The surface this antibody Fv covered was a helical face of a DUF5340 domain-containing protein from Cyanophyceae. It was mostly polar, with glutamates, glutamines, arginines and lysines surrounding a few hydrophobic side chains. All structures and outcomes here came from comparing computer-predicted interfaces, and none was measured.

Target: MSAQQNSSLPVPLPSTIHYEVPLRILEQKTMKAIPIRGSQQQLVHELMVTLRKAVAQQKRLEETFEQAGLPIEHHWSVETIAGEKPSPPQ

Starting Fv: VH: QVQLQQSGPEDVKPGASVKISCKASGYSVSSSDYEWNWVKQSPGKGLEWLAHIKYDGSAYYNPSLKSRATLTVDKSSSTVYLELRSLTSEDSSVYYCARSDQYSEILALDYWGQGTTVTVSS VL: DIVMTQTPSSLPVSLGDQASISCRSSQSVTDSDGDNYLEWYLQKPGQSPKLLIYKASNRFSGVPDRFSGSGSGTDFTLKISRVEAEDLGIYYCFQNYYLPKTFGAGTKLELK

A model of the two together, with the target as the first chain:
Amino acid sequence: MSAQQNSSLPVPLPSTIHYEVPLRILEQKTMKAIPIRGSQQQLVHELMVTLRKAVAQQKRLEETFEQAGLPIEHHWSVETIAGEKPSPPQ
Amino acid sequence: QVQLQQSGPEDVKPGASVKISCKASGYSVSSSDYEWNWVKQSPGKGLEWLAHIKYDGSAYYNPSLKSRATLTVDKSSSTVYLELRSLTSEDSSVYYCARSDQYSEILALDYWGQGTTVTVSS
Amino acid sequence: DIVMTQTPSSLPVSLGDQASISCRSSQSVTDSDGDNYLEWYLQKPGQSPKLLIYKASNRFSGVPDRFSGSGSGTDFTLKISRVEAEDLGIYYCFQNYYLPKTFGAGTKLELK
């Protein structure tokens, strides 16, 4: 089956900012508000590790699309809104 | 190639402050992915990690600094600063800056400055 | 704070010897995916430290294959299969999992 029907459409992806904003909140606010020796500190730390890995994985993913010549487009929401890439009428 | 150039040696008196610079140069020096770390080495002792700052200005400080340190980033000059206040003779050390890429597979201190000697003497 | 205990503190060798340096952390520095946040640095006299090994077992670019790292959890080892003169200096392990990040006290690799 040929896939030539979609050759010029950019691949929709979230922005890495979607992972970085919660990471910054954890680092800048949450870690400062919790007890130094509390069990919550380790849970917050593990969550920060997970978010850093997600950013790293998305950067690698975007690299593979670039190497394959597939354009990408960063979407900020699941729903189509004015100011995003134009789409045909429903 | 990435190079980290630190400011020159400092001779200061107890109670004073010092501000050490670390200028990054070379390809990719302005990437926002980097963490900038400061490491202390006292005479006859090993290495102590002091603090890091990300390019967005967020920082973490080793509690051993007792709130006497401030890290800042000047994005326009690709320079990171470490300010140490209320110095004592125990602060006499070599201070290194070092870089890591927080989103890379390596995630380690891959480039180091040449070190800045701080001498605190009465 | 995570305490990193290096042994031995001094390791006298002859050139061509195999060398082995141990690093033990007071808590696990391995994440739920099995990544080890343990690094090895070499500081030669009069120089800044240089990265040798990251994530316990990966050689940094330009590091000879006579260096190998191993371990997980709390127990880590650096091995040098055939010591050369350029390998002399102080070796530090470093954990980068918990804040504050912490170094071991160092192991001096020196000629007998």

The prefixes H: and L: mark the binder's heavy and light chains, target residues have no prefix, and numbering is sequential along each chain. Each mutant was made from the best design so far, the incumbent, and compared with it.

## Mutant 1: L:D31S

L:D31S, in CDR-L1, was predicted to impair binding. The aspartate had formed a salt bridge with K53, whereas serine only grazed E46, V49 and K53. Although L:D33 and L:D35 also paired with that lysine, the charge at L:31 apparently still mattered. The starting design remained the incumbent.

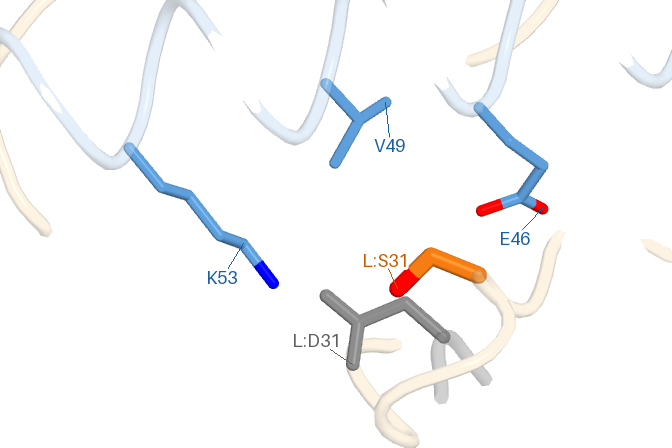
L:D31S beside E46, V49 and K53, with the old side chain gray, the new one orange and target residues blue. Each close-up shows one of several predicted models, with close polar atoms joined by dashes; a bond that most other predictions lack is treated as absent in the text.

## Mutant 2: H:K54Y and L:N96H

With H:K54Y in CDR-H2 and L:N96H in CDR-L3, the modelled interaction got stronger, and both were carried forward. The lysine had made a salt bridge with E27 but sat near the like charge of R52. Tyrosine lay against R24 and E27 and hydrogen-bonded to the latter, plausibly avoiding that repulsion.

Elsewhere, new hydrogen bonds joined H:S32 to E20, H:H52 to E27 and H:Q102 to R24, while H:D56 lost its salt bridge with R24. Position L:96 had no lasting target contact before or after, but an indirect contribution could not be excluded.

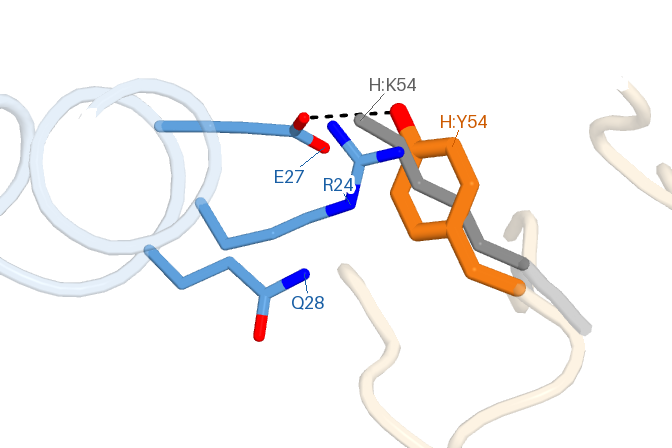
H:K54Y near R24, E27 and Q28, with the old binder overlaid on the new pose.

## Mutant 3: H:Y103Q

The CDR-H3 mutation H:Y103Q was predicted to be strongly deleterious and was dropped. Tyrosine had hydrogen-bonded to E20 and nestled against E20, R52, V55 and K59. With glutamine, the binder could not be placed reliably. Glutamine can form hydrogen bonds too, so the likelier loss was the broad ring covering the valine and the long charged side chains around it.

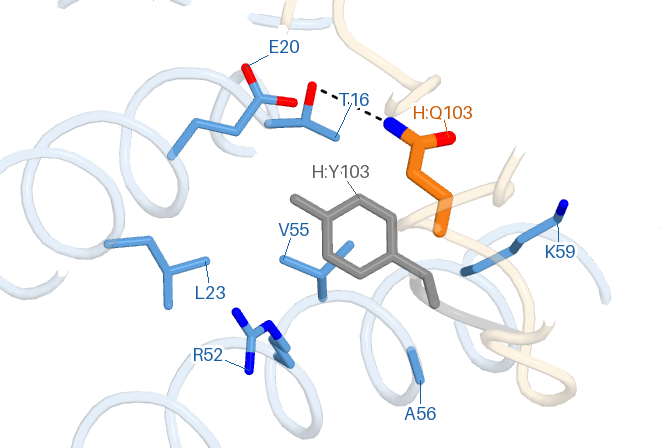
H:Y103Q among E20, R52, V55 and K59.

## Mutant 4: H:Y103R and L:Y97D

Combining H:Y103R with L:Y97D gave what was expected to be a much weaker binder, and neither was kept. Besides the CDR-H3 ring, this removed a CDR-L3 tyrosine that had hydrogen-bonded to Q42 and E46 and shared a backbone hydrogen bond with H45. No dependable pose emerged, and the damage could not be divided between the two charged replacements.

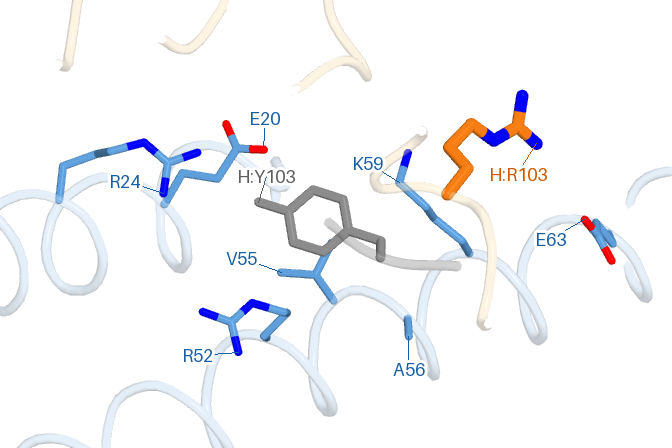
H:Y103R overlaid on the earlier design's pose, near E20, R52, V55 and K59.

## Mutant 5: H:D33S and H:Y54K

H:D33S in CDR-H1, together with the reversion H:Y54K, was predicted to be neutral, so the incumbent stayed. Serine replaced the salt bridge to K59 with a hydrogen bond. Lysine again paired with E27 near R52, and H:D56 recovered its bridge to R24, while the bonds from H:H52 to E27 and H:Q102 to R24 disappeared.

These exchanges may have balanced out. They also cautioned against crediting the tyrosine alone for mutant 2.

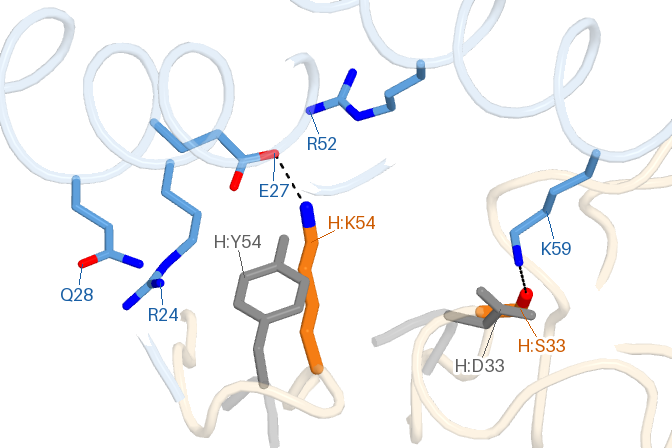
H:Y54K and H:D33S with R24, E27, R52 and K59.

## Mutant 6: H:D33G

H:D33G left the modelled interaction about as strong as before and was not adopted. Glycine gave up the K59 salt bridge, and H:Y54 lost its hydrogen bond to E27. In return, backbone hydrogen bonds linked H:S32 with R24 and H:Q102 with R52, and H:Y103 reached A56. Taken with the serine result, this suggested that the bridge to K59 was dispensable.

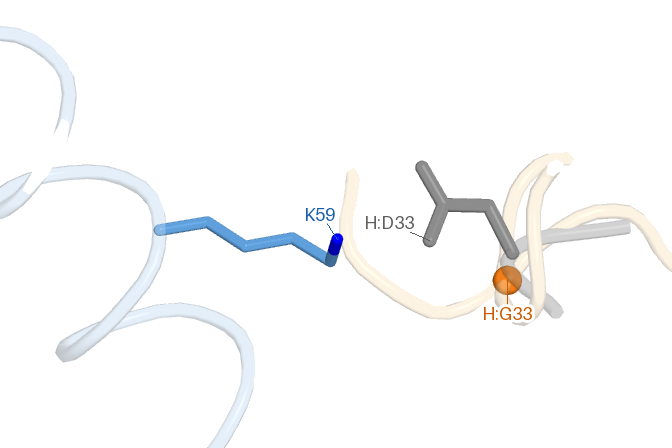
H:D33G beside K59.

## Mutant 7: H:Y103H

H:Y103H underperformed badly in silico and was discarded. The tyrosine's contacts with E20, R52, V55 and K59 gave way to a complex too uncertain to interpret. Histidine is aromatic but smaller and more polar, so simply having a ring here did not seem to be enough.

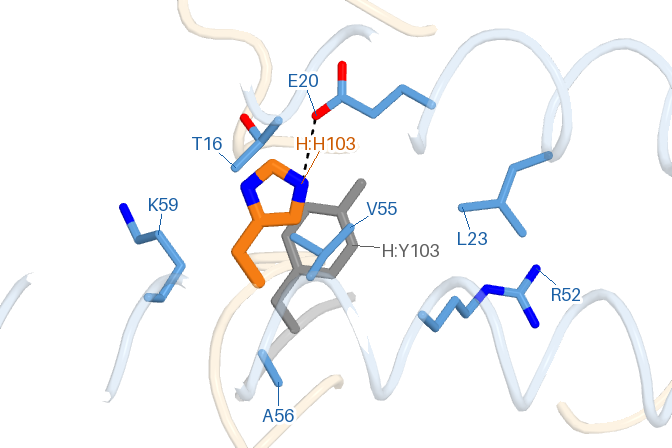
H:Y103H among E20, R52, V55 and K59.

## Mutant 8: H:L107I and L:Y97R

Together, H:L107I and L:Y97R were predicted to impair binding severely, leaving the incumbent in place. The CDR-H3 leucine had made no consistent target contact, whereas the tyrosine had engaged Q42, H45 and E46. That made the flexible, charged arginine the likelier culprit, though the mutant yielded no trustworthy pose and the mutations were not separated.

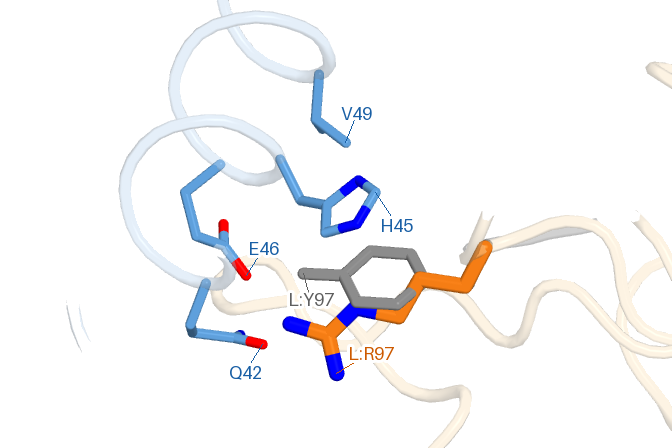
L:Y97R overlaid on the earlier design's pose, near Q42, H45, E46 and V49.

## Mutant 9: L:Q27D and L:F60A

The pairing of L:Q27D in CDR-L1 and L:F60A in CDR-L2 outperformed the incumbent in silico and replaced it. The glutamine had only brushed R37, and the aspartate held no stable contact. Neither residue at L:60 engaged the target.

New packing appeared elsewhere, with H:Y60 against E27, L:Y37 against V49 and L:Y98 against Q42. The loops may have settled differently, but contacts at the mutated positions did not explain the gain.

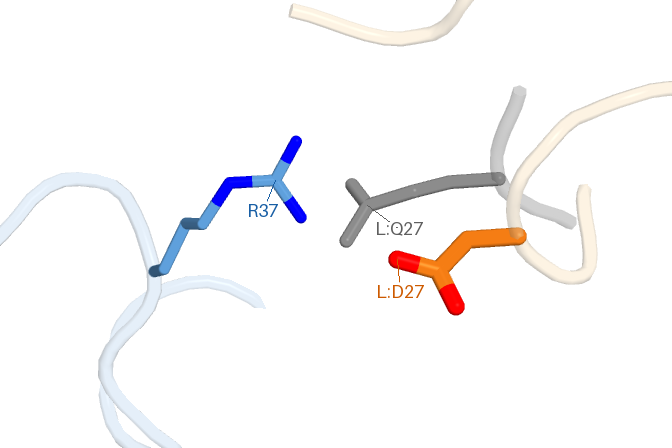
L:Q27D shown with R37.

## Mutant 10: L:Y97F

L:Y97F was predicted to improve binding and became the incumbent. By this point the tyrosine rested against H45 and V49 while hydrogen-bonding to Q42 and E46. Phenylalanine lost those bonds and packed against H45, E46 and V49, and H:S58 came away from Q28.

A hydroxyl must shed water to enter an interface, and its new hydrogen bonds do not always repay that cost. This may be why the plain ring suited the patch better.

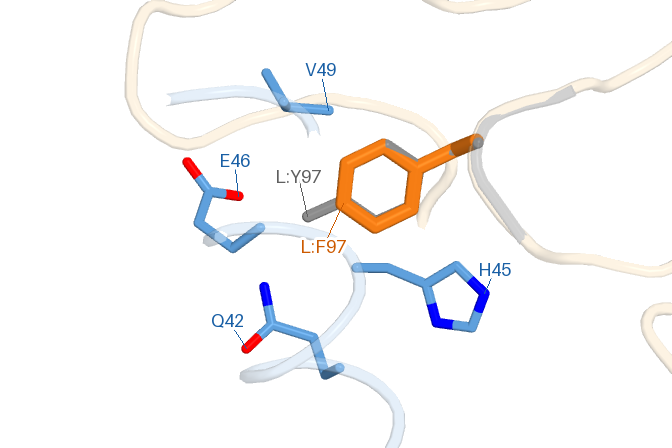
L:Y97F beside Q42, H45, E46 and V49.

## Mutant 11: L:D35L and L:F97E

After L:D35L and L:F97E, the modelled interaction became far weaker, and both were rejected. The first removed a salt bridge to K53, and the second put an acid where the ring had met H45, E46 and V49. Lost packing and repulsion from E46 were plausible contributors, but there was no reliable pose to check them against.

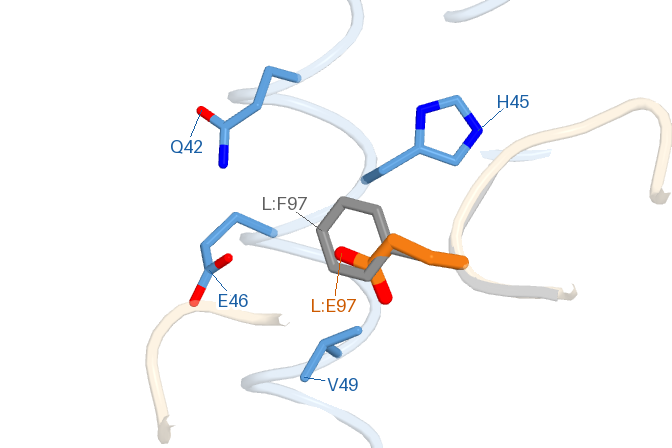
L:F97E overlaid on the earlier design's pose, near H45, E46 and V49.

## Mutant 12: H:Y55F and L:L99G

The mutant carrying H:Y55F and L:L99G was expected to be a far weaker binder and was set aside. Position H:55 had no regular target contact with either ring. The CDR-L3 leucine had leaned on E27 and shared a backbone hydrogen bond with H45, and glycine kept neither contact.

Packing of H:Y54 against E27 and H:Y103 against E20 also went, although L:F97 gained a backbone bond with H45. Glycine may have loosened the loop, but its effect was not isolated.

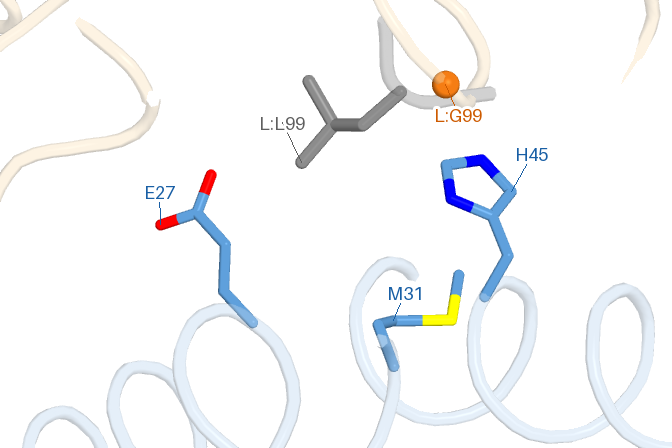
L:L99G near E27, M31 and H45.

## Mutant 13: L:L99Q

L:L99Q was predicted to be neutral, so leucine stayed. Glutamine preserved the packing against E27 and the backbone bond with H45, while adding a hydrogen bond to E27 and contact with M31. The additions brought no evident benefit, suggesting that filling the space mattered more than polarity.

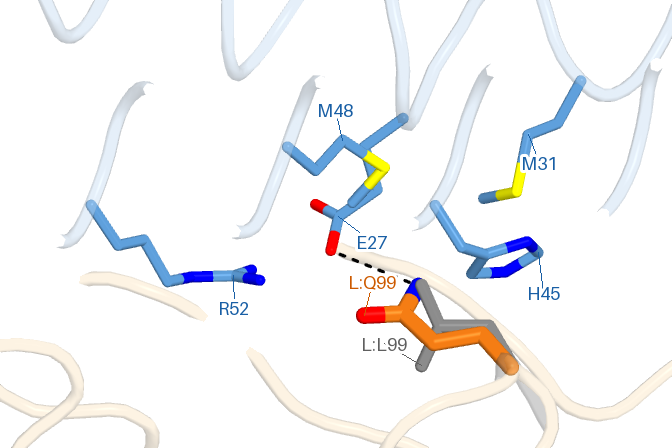
L:L99Q near E27, M31 and H45.

## Mutant 14: L:D27Q and L:L99Q

Combining the reversion L:D27Q with L:L99Q made little difference to predicted binding, and the incumbent held. L:Q99 repeated its contacts with E27, M31 and H45, while neither residue at L:27 engaged the target steadily. The aspartate thus looked unnecessary, pointing indirectly to L:F60A as the source of the gain in mutant 9.

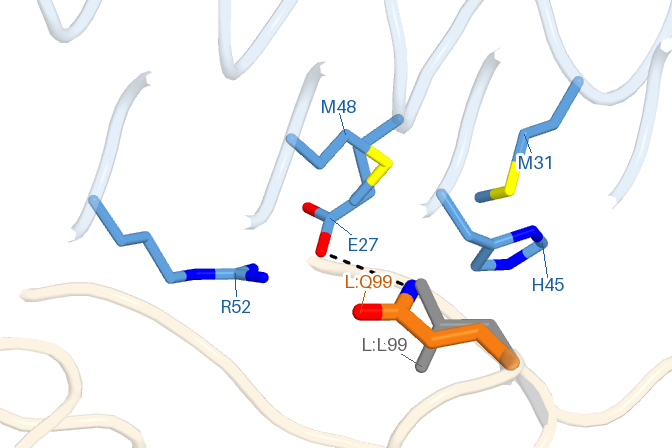
L:L99Q in the double mutant, with E27, M31 and H45.

## Mutant 15: H:Q102F and L:F97Y

H:Q102F with the reversion L:F97Y was predicted to be highly deleterious, and neither was retained. In CDR-H3, phenylalanine traded a hydrogen bond to R52 for packing against E20, L23 and V55. The restored tyrosine bonded to Q42 and E46 again, but the hydrogen bonds linking H:S32 with E20 and L:L99 with H45 were lost.

Undoing mutant 10 probably explained part of the drop. Its size hinted that the bulky ring at H:102 also carried a cost.

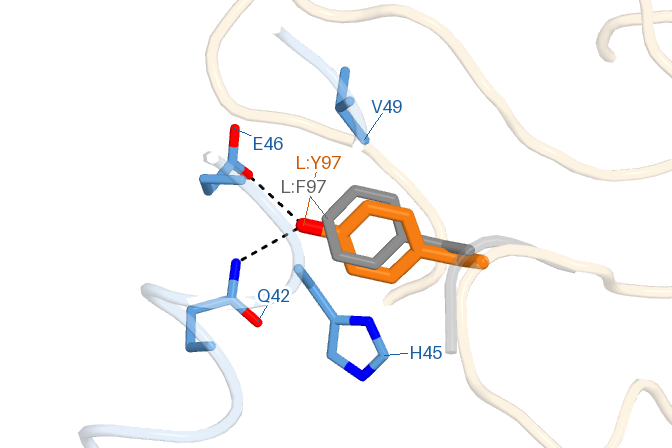
L:F97Y beside Q42, H45, E46 and V49.

## Mutant 16: H:Y60F and L:D31W

H:Y60F plus L:D31W underperformed the incumbent by a wide margin in silico and was not kept. Either ring at H:60 lay against E27. Tryptophan spread over E46, V49 and K53, but the salt bridge to K53 vanished, as did the hydrogen bonds between neighboring L:S32 and E46. Given mutant 1, the change at L:31 was the more likely cause.

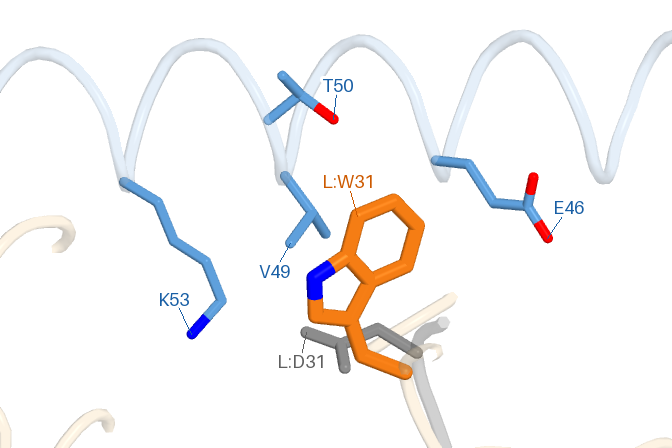
L:D31W near E46, V49, T50 and K53.

## What the target wants from a binder

The best design was mutant 10, which carried H:K54Y, L:Q27D, L:F60A, L:N96H and L:Y97F. It was expected to be a much stronger binder than the starting Fv, and its interface was predicted with moderate confidence.

Final Fv: VH: QVQLQQSGPEDVKPGASVKISCKASGYSVSSSDYEWNWVKQSPGKGLEWLAHIYYDGSAYYNPSLKSRATLTVDKSSSTVYLELRSLTSEDSSVYYCARSDQYSEILALDYWGQGTTVTVSS VL: DIVMTQTPSSLPVSLGDQASISCRSSDSVTDSDGDNYLEWYLQKPGQSPKLLIYKASNRASGVPDRFSGSGSGTDFTLKISRVEAEDLGIYYCFQHFYLPKTFGAGTKLELK

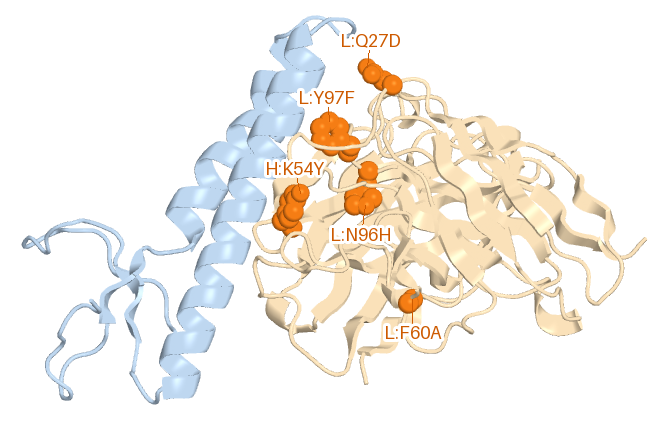
The final complex, with the target pale blue, the binder pale orange and side chains that differ from the start as orange spheres.

The predictions favored two aromatic anchors. At H:103 they preferred tyrosine, lying across E20, R52, V55 and K59, far above glutamine or histidine. At L:97 they preferred phenylalanine to tyrosine against H45, E46 and V49. Every mutant with a charge at either anchor fared much worse, though each also carried a second mutation.

Around those rings, the predictions favored aspartate at L:31, facing K53 alongside L:D33 and L:D35, and accepted leucine or glutamine at L:99 against E27. Position H:33 tolerated small neutral residues, and H:54 appeared to accept tyrosine or lysine. Alanine at L:60 seemed worth keeping despite its lack of direct contact.

On the less certain evidence of paired mutations, the predictions argued against glycine at L:99 and against large rings at L:31 or H:102, where extra packing came at the expense of polar contacts with K53 and R52.